# Reading the interface of a minibinder against an IrrE-like domain

A glutamate on one of the target's helices has two very different partners: the starting binder lays a phenylalanine against it and meets its charge with an arginine. Oily and charged contacts mingle like this across the site. The target is a bacterial IrrE N-terminal-like domain-containing protein, and the minibinder has 63 residues, arranged as a long first helix, a loop and two shorter helices.

Target sequence: MTTQEKVENWFVPLSTEDLTLKQAHSQLDDFGLEQEDVPLIIQLVENPKFDLPGIDIFHGATNLETHDFIHILLGRGVMIKDEAFVLGFTMGSSNRVTTTEESLFGFITKHVYPKDYRFTDEDLEIFKDAVRLGFISDCQALAKVEYTKYLDWPLNKIRDDIGIEVELLKAYYAIEAKRYPHIKECNRNLVGF

Starting binder: LFEQLSPAGQLMAFRYMSIVIASILHKLYGDDDDEDNPDRIRKEDFPNLKEKVLNPEEFEDFQ

Modelled complex:
């Protein structure tokens, strides 16, 4: 199985029992980066086009690590519709989301991103759904959770502790599968139920 | 620059750009203390949304 196939197929289903956050995250350790990509990613991140006055840019691997923990807890992989859902749900979970923030993110992803990674209308639909789900959820602000405390916890205990509502996620993923029956990352998230 | 990355590198860069942009936009436009900000999304804008998702026979869309 190629590295690309491993990445495309990776996710930790919501139905997974007795796996800790650390164990789940370790499944990602070998994905994604070749040594030759690392300097280019650093150049892209440090590109002045992304510098905004008064804004500190996130540091690399630590911010991505937090984001990957959220992917695991929401039971999503790393394909484009998975990312749209996780980003939207995380944004909504802050409880301080504006229509301006949502609309600007949608504009940038649809029109400014590299051609092969631009959001389609379907990706944006999922993103907006996820913002609203995160907003109405009773969970903690997922971006602000200190995940180091949870590394040895079983995933469902973490979900209970921070308030991730598995039944709400399952209900949405069933809707998503009906809406997008030919999209791989929309038709695997209920496996094991 | 982006085109020089491997396919896996491009995916990682896409994910990282998305996190950075979402965080910047949240800092600029989302994280404010004004309870009366008309741009804030509010639960009252989506009455019964959770119930509608849990009972989807009546909905295809909850926006």
């Amino acid at each position: 199985m190629t590295t690309q196939e491993k990445v495309e197929n990776w996710f930790v289903p919501l139905s997974t029992e007795d796996l800790t956050l650390k164990q789940a995250h370790s499944q990602l350790d070998d994905f994604g980066l070749e040594q030759e990509d690392v300097p280019l990613i650093i150049q892209l991140v440090e590109n002045p086009k992304f510098d905004l006055p008064g804004i500190d840019i996130f540091h690399g691997a630590t911010n991505l690590e937090t984001h990957d923990f959220i992917h695991i807890l929401l039971g999503r992989g790393v394909m484009i519709k998975d990312e749209a859902f996780v980003l939207g749900f995380t944004m909504g979970s802050s409880n301080r989301v504006t229509t301006t923030e949502e609309s600007l993110f949608g504009f940038i992803t649809k029109h400014v991103y590299p051609k092969d990674y631009r959001f389609t209308d379907e990706d944006l639909e999922i993103f907006k759904d996820a913002v609203r789900l995160g907003f109405i959820s009773d969970c903690q602000a997922l971006a602000k959770v200190e995940y180091t405390k949870y590394l040895d916890w079983p995933l469902n205990k973490i979900r209970d502790d921070i308030g991730i509502e598995v039944e709400l996620l399952k209900a949405y993923y069933a809707i998503e599968a009906k809406r997008y029956p030919h999209i791989k990352e929309c038709n695997r998230n209920l496996v094991g139920f | 620059l982006f085109e020089q990355l491997s396919p896996a590198g491009q995916l990682m860069a896409f994910r990282y750009m998305s996190i950075v942009i979402a965080s910047i936009l949240h800092k600029l436009y989302g994280d404010d203390d004004d309870e009366d900000n008309p741009d804030r999304i509010r639960k009252e804008d989506f009455p019964n949304l959770k119930e509608k998702v849990l009972n989807p026979e009546e909905f295809e869309d909850f926006q």

All structures and outcomes here are computed, so experiments could tell a different story. Each candidate mutates the reference, meaning the best design so far, and is compared with it. Mutations are always in the binder, and the residues they touch belong to the target.

## The long helix and the N-terminus

Would R15Y with D61L make a stronger or a weaker candidate? The binder's R15 forms salt bridges with the target's D68 and E83 and rests on L64 and V78, while D61 only grazes R179.

Weaker, the prediction says. Y15 hydrogen-bonds to H67 and D68, and L61 reaches I175, but both salt bridges are gone. A neutral ring probably makes a poor substitute for a positive charge between two acids.

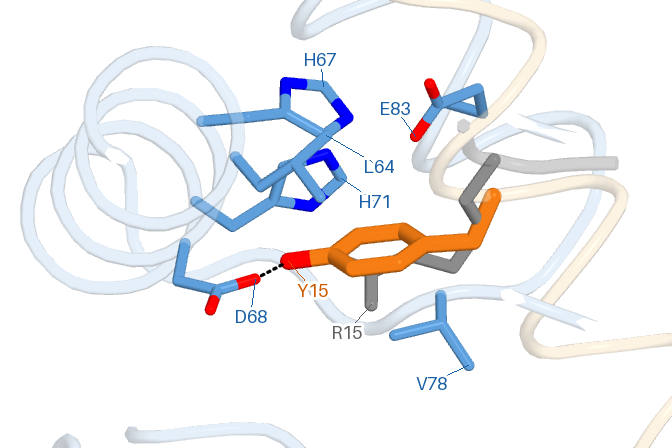
R15Y beside the target's H67, D68, H71 and E83, with the old side chain gray, the new one orange and target residues blue. Only one of the repeated predictions is pictured each time, with dashes for its possible hydrogen bonds; the description keeps to bonds found in a majority of the models.

What do V20H and A22V do to binding? The binder's V20 skims the target's I57, and A22 sits against F105.

Predicted binding is essentially unchanged. H20 settles on I57 and V22 adds M91, so there seems to be room for larger side chains, with no clear reward. Neither is kept.

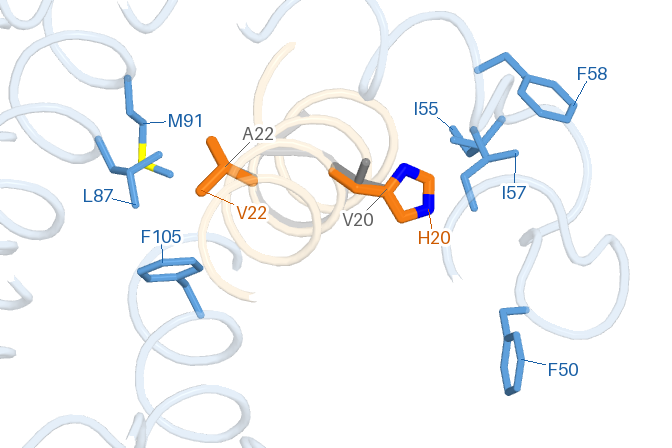
A22V and V20H near the target's I57, M91 and F105.

Are L5K, G9I and L49E predicted to strengthen or weaken binding? The binder's L5 lies on the target's D37, L40 and I41, G9 hardly touches that patch, and L49 leans on R132 and I136.

They are predicted to weaken it. K5 retains only L40, E49 only I136, and although I9 reaches D37, the binder's S6 loses its hydrogen bonds there. Trading two leucines for charges may sacrifice useful nonpolar contact.

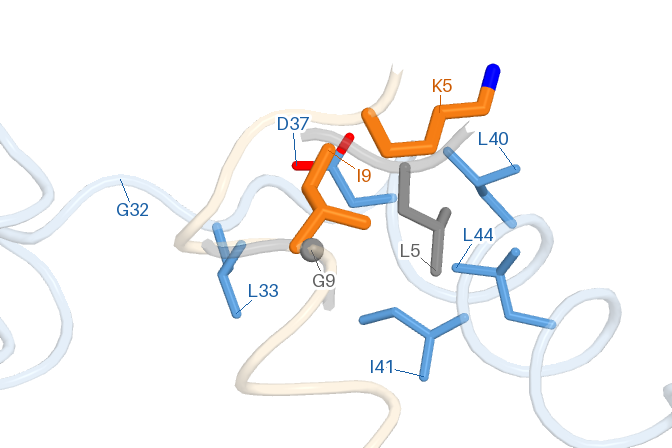
L5K and G9I beside the target's D37, L40 and I41.

## The binder's loop and its neighbors

The binder's I41 pairs its backbone with the target's V97 and touches T98 and F135, while L54 contacts L168. Do I41Y and L54K compromise binding?

No, they are a predicted improvement, and both enter the reference. Y41 keeps the old contacts, adds T99 and V131, and hydrogen-bonds to E102 and R132. K54 makes little contact, so tyrosine is the likelier contributor: its ring fills space while its hydroxyl suits polar neighbors.

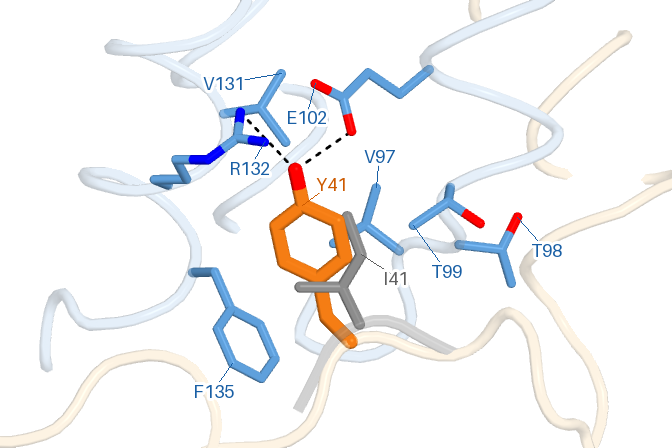
I41Y among the target's V97, E102, V131, R132 and F135.

Is a candidate with H26V and R40N a stronger binder? The binder's H26 touches the target's R96 and hydrogen-bonds to E101, and R40 sits close to the like charge of R96.

It is predicted to be weaker. N40 removes the charge conflict, but V26 scarcely reaches the target. Losing the histidine's hydrogen bond and packing plausibly outweighs that relief.

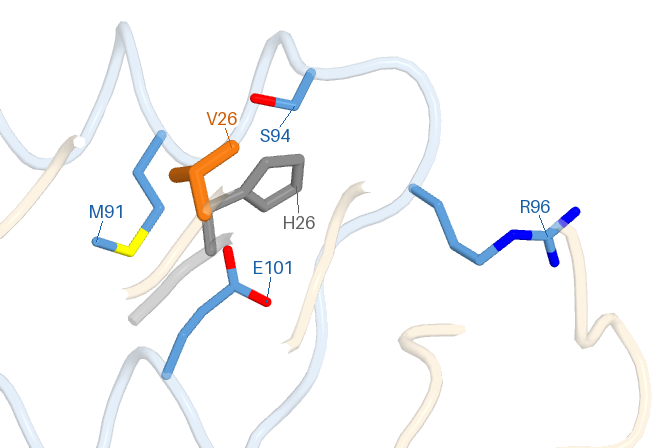
H26V near the target's M91, S94, R96 and E101.

Would Y41S with L49S be stronger or weaker? The binder's Y41 spans the target's V97, E102, R132 and F135, and L49 covers R132 and I136.

Far weaker, in the model. The binder shifts its pose, and neither serine holds a steady contact. Serine is presumably too small to replace either side chain, though their shares of the loss cannot be separated.

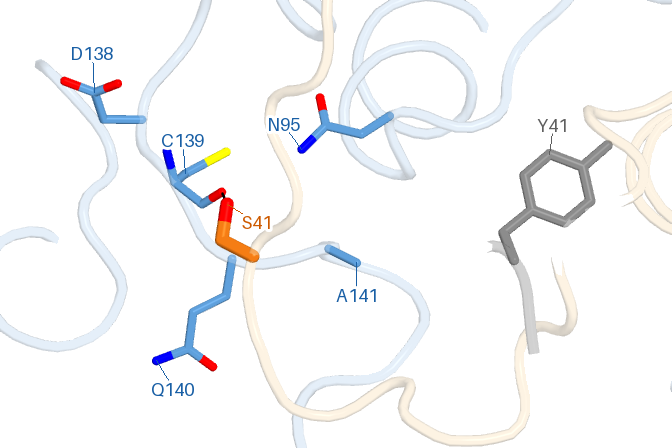
Y41S, with the old binder laid onto the new pose, near the target's N95, D138 and Q140.

What do K27L and Y41D do to binding? The binder's K27 just brushes the target's I55, whereas Y41 has its broad network around V97 and R132.

They severely impair predicted binding. Neither new residue stays in touch with the target. Since K27 had little to lose, this points to position 41, where aspartate, like serine, lacks the reach and nonpolar surface of tyrosine.

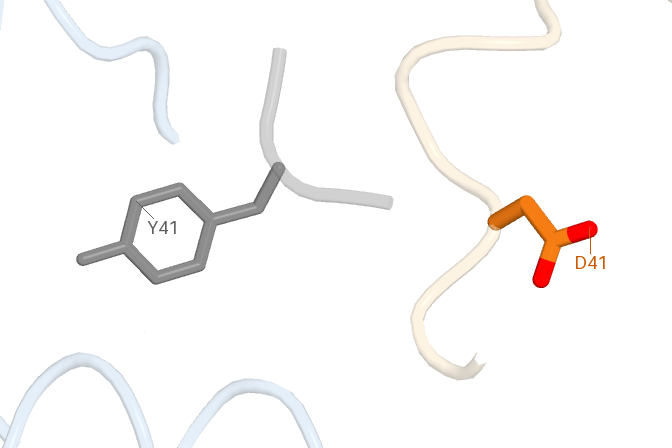
Y41D, with the old binder laid onto the new pose and no target residue close enough to draw.

## Polar contacts and the two ends

Are R15S, D32E and F59W predicted to strengthen or weaken binding? The binder's R15 bridges the target's D68 and E83, D32 has a backbone hydrogen bond to R96, and F59 rests on Y172, I175 and R179.

The prediction is weaker binding. E32 keeps its bond and W59 adds D129. S15 hydrogen-bonds to H67 and E83 but, like tyrosine, cannot form the salt bridges, which is again the likely cost.

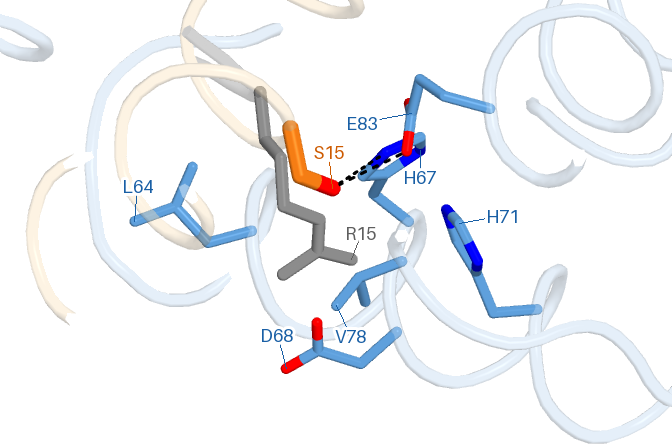
R15S beside the target's H67, D68 and E83.

The binder's D39 touches the target's T98 and hydrogen-bonds to T99 and T100, while R42 and Q63 merely graze F135 and R132, respectively. Do D39T, R42Q and Q63R compromise binding?

No, the candidate is predicted to match the reference, which stays. T39 preserves the hydrogen bonds, and Q42 remains peripheral. R63 gains salt bridges with E125 and D129 but approaches the positive R179, which may offset them.

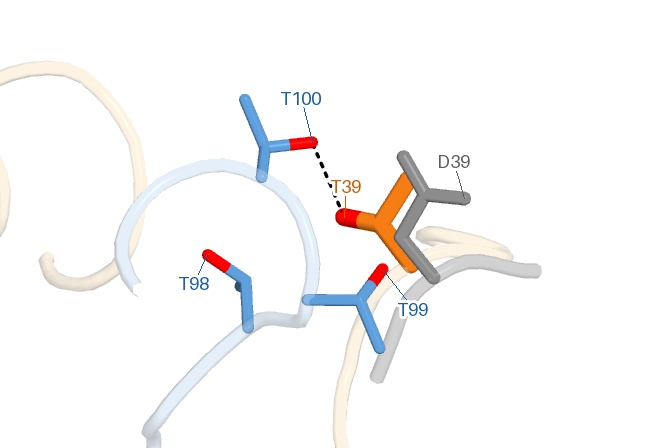
D39T alongside the target's T98, T99 and T100.

Does combining L5V and Q10E give a stronger binder? The binder's L5 contacts the target's D37, L40 and I41, and Q10 lies against Y117.

It is expected to bind about as well, so neither is kept. V5 nearly loses contact, while E10 adds a hydrogen bond to Y117. Either these offset each other or leucine matters little here, which cautions against blaming L5K alone for the earlier decline.

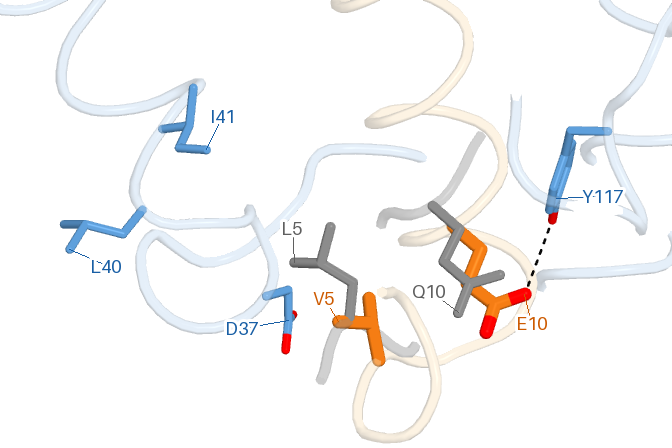
L5V and Q10E with the target's D37, L40, I41 and Y117.

## Packing along the helices

Would I21L with P56Y be a stronger or a weaker candidate? The binder's I21 nestles against the target's F105, I108 and Y113, and P56 has no lasting contact.

Stronger, by prediction, and both are carried forward. L21 keeps the same three partners, while Y56 lies across I175, K178 and R179. An aromatic ring suits isoleucine and the long carbon stems of lysine and arginine. That added surface may explain the gain, though a better fit from leucine could also contribute.

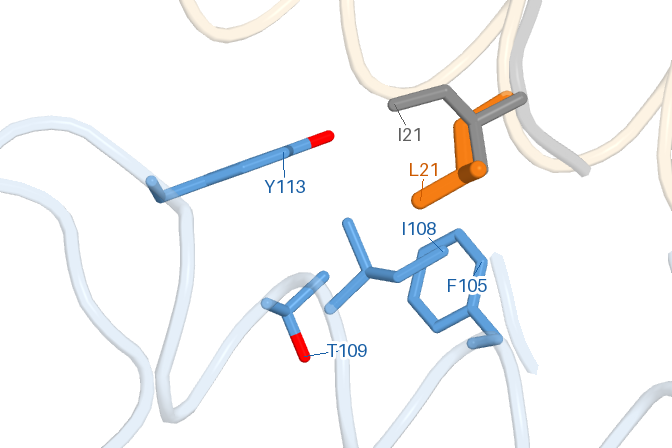
I21L against the target's F105, I108 and Y113.

What do I19M and V20N do to binding? The binder's I19 touches the target's L64 and H67, and in this reference V20 contacts F50.

They leave predicted binding about level, and are set aside. M19 adds N63, and N20 hydrogen-bonds to the backbone of I57 and touches G60. Meanwhile the binder's M12 and Y16 lose some packing, perhaps canceling the gains.

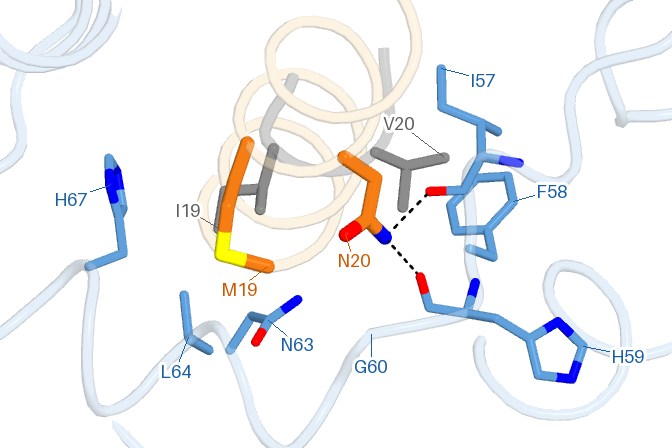
I19M and V20N near the target's I57, G60, N63, L64 and H67.

Are F2I and F14A predicted to strengthen or weaken binding? The binder's F2 rests on the target's P114 and Y117, and F14 on E83, Y113, Y117 and F119.

Neither: predicted binding holds roughly steady, and the reference stays. I2 touches L44 and Y117, while A14 retains only Y117. The contacts do not explain why removing two rings costs so little.

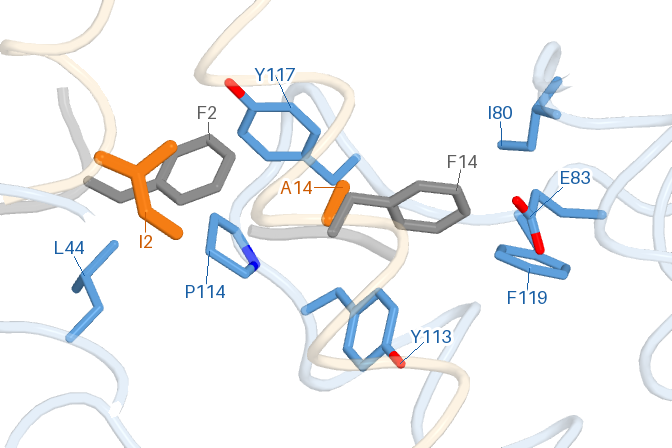
F14A and F2I among the target's L44, E83, Y113, Y117 and F119.

The binder's Y29 lies on the target's T100, E101 and L104, with a backbone hydrogen bond to T98. Its K50 touches I136 and L168 and forms salt bridges with D138 and E165. Do Y29W and K50F compromise binding?

Yes, badly, according to the model. W29 keeps the same partners, and F50 still packs but forfeits both salt bridges. Placing an uncharged ring beside two acids is the clearer suspect, although tryptophan's bulk cannot be ruled out.

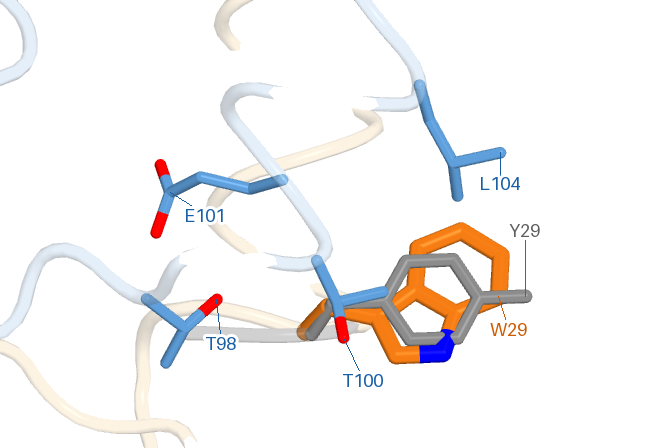
Y29W beside the target's T98, T100, E101 and L104.

Is the candidate with L1F and Y29T a stronger binder? The binder's L1 touches the target's L40 and L44, and Y29 covers T100, E101 and L104.

No, it is predicted to be weaker. F1 keeps both partners. T29 hydrogen-bonds to T98 and touches T100 but no longer reaches E101 or L104, suggesting that the lost coverage matters.

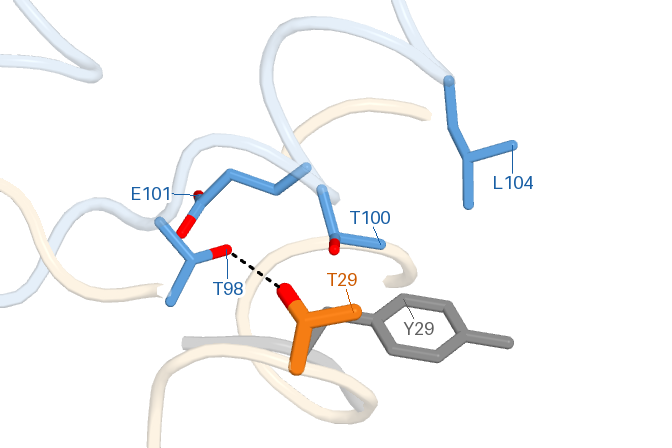
Y29T with the target's T98, T100, E101 and L104.

## The middle of the long helix and beyond

Would R15K, S18D and K43M make a stronger or a weaker candidate? The binder's R15 pairs with the target's D68 and E83, S18 touches L87 and hydrogen-bonds to Y113, and K43 hydrogen-bonds to the backbone of F135.

Far weaker, it seems, with no reliable pose predicted, so new contacts cannot be read. Lysine preserves the charge at 15, making an aspartate pressed against nonpolar L87 a plausible culprit, but any of the three could contribute.

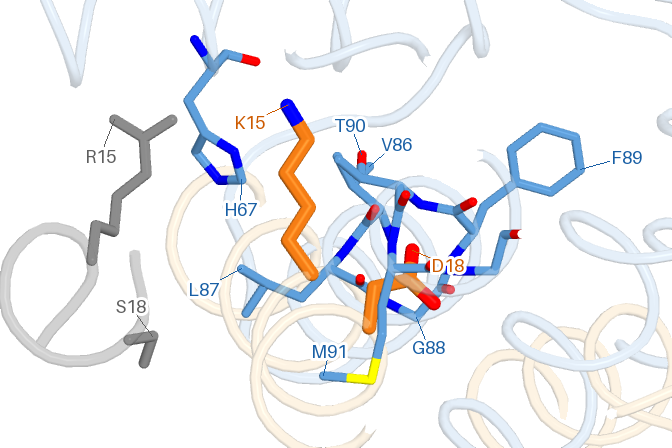
R15K and S18D, with the variant laid onto the earlier design's pose, near the target's H67, L87 and M91.

What do L1G, A8L and V20N do to binding? The binder's L1 rests on the target's L40 and L44, A8 lightly brushes T3, G32 and L33, and V20 contacts F50.

They enhance predicted binding, and all three join the reference. G1 makes a backbone hydrogen bond with L44, L8 packs against T3, V7 and L33, and N20 again bonds to the backbone of I57. V20N brought no net gain alongside I19M, so the benefit may come from leucine filling a nonpolar patch, from glycine's flexibility, or from the combination.

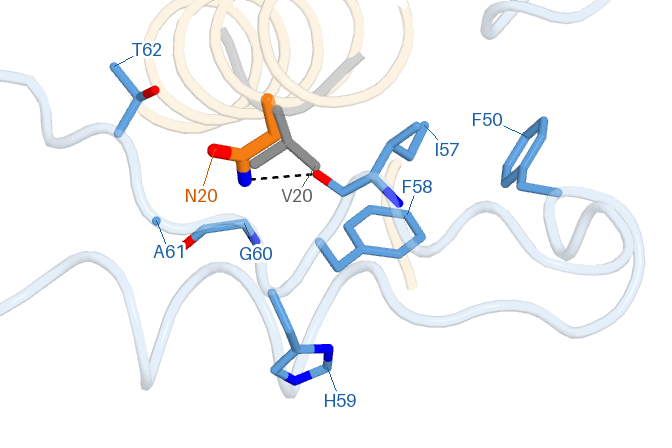
V20N beside the target's F50, I57 and G60.

Are M17L and E60V predicted to strengthen or weaken binding? The binder's M17 touches the target's I57, F58, Y113 and P114, and E60 forms a salt bridge with R179.

Predicted binding stays about the same, so neither is adopted. L17 contacts F50 and Y113, V60 hardly reaches R179, and the binder's N20 loses its hydrogen bond. Apparently neither that bond nor this salt bridge is essential.

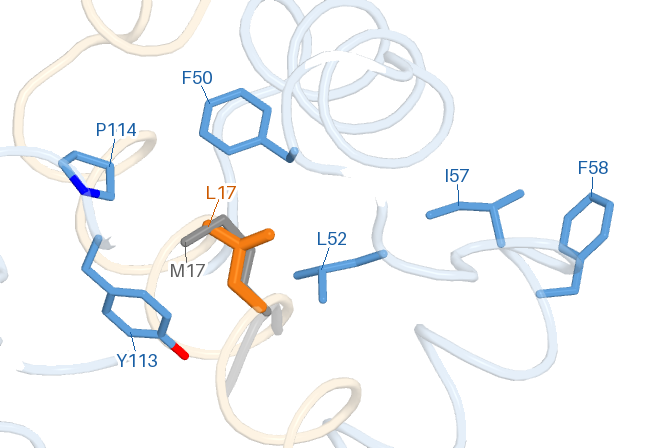
M17L among the target's F50, I57, F58, Y113 and P114.

## What this target wants

The best design carries L1G, A8L, V20N, I21L, I41Y, L54K and P56Y. It is predicted to bind far better than the start, with a confidently modeled interface.

Final binder: GFEQLSPLGQLMAFRYMSINLASILHKLYGDDDDEDNPDRYRKEDFPNLKEKVKNYEEFEDFQ

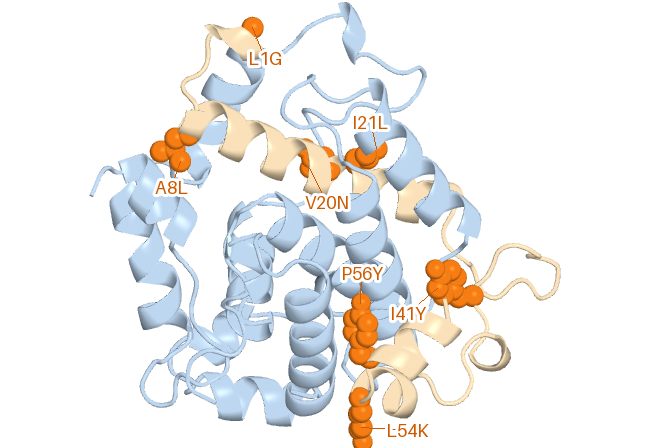
The final complex, with the target pale blue, the binder pale orange and side chains that differ from the start as orange spheres.

The predictions favor a tyrosine at binder position 41, packed between the target's V97, R132 and F135 and hydrogen-bonded to E102. They also favor positive charges facing paired acids: the binder's R15 at the target's D68 and E83, and its K50 at D138 and E165.

Along the binder's helices, the preferred designs use leucine at 8, 21 and 49 for nonpolar packing, tyrosine at 29 and 56 to cover mixed surfaces, and S18 and H26 to hydrogen-bond with the target's Y113 and E101. Because mutations came in groups, these individual roles remain inferences.

The predictions argue against small polar residues at binder position 41, neutralizing 15 or 50, shrinking 26 or 29 and, more tentatively, an acid at 18. Extra contacts alone often leave computed binding unchanged, so the favored approach is to add well-matched packing while preserving the Y41 network and both pairs of salt bridges.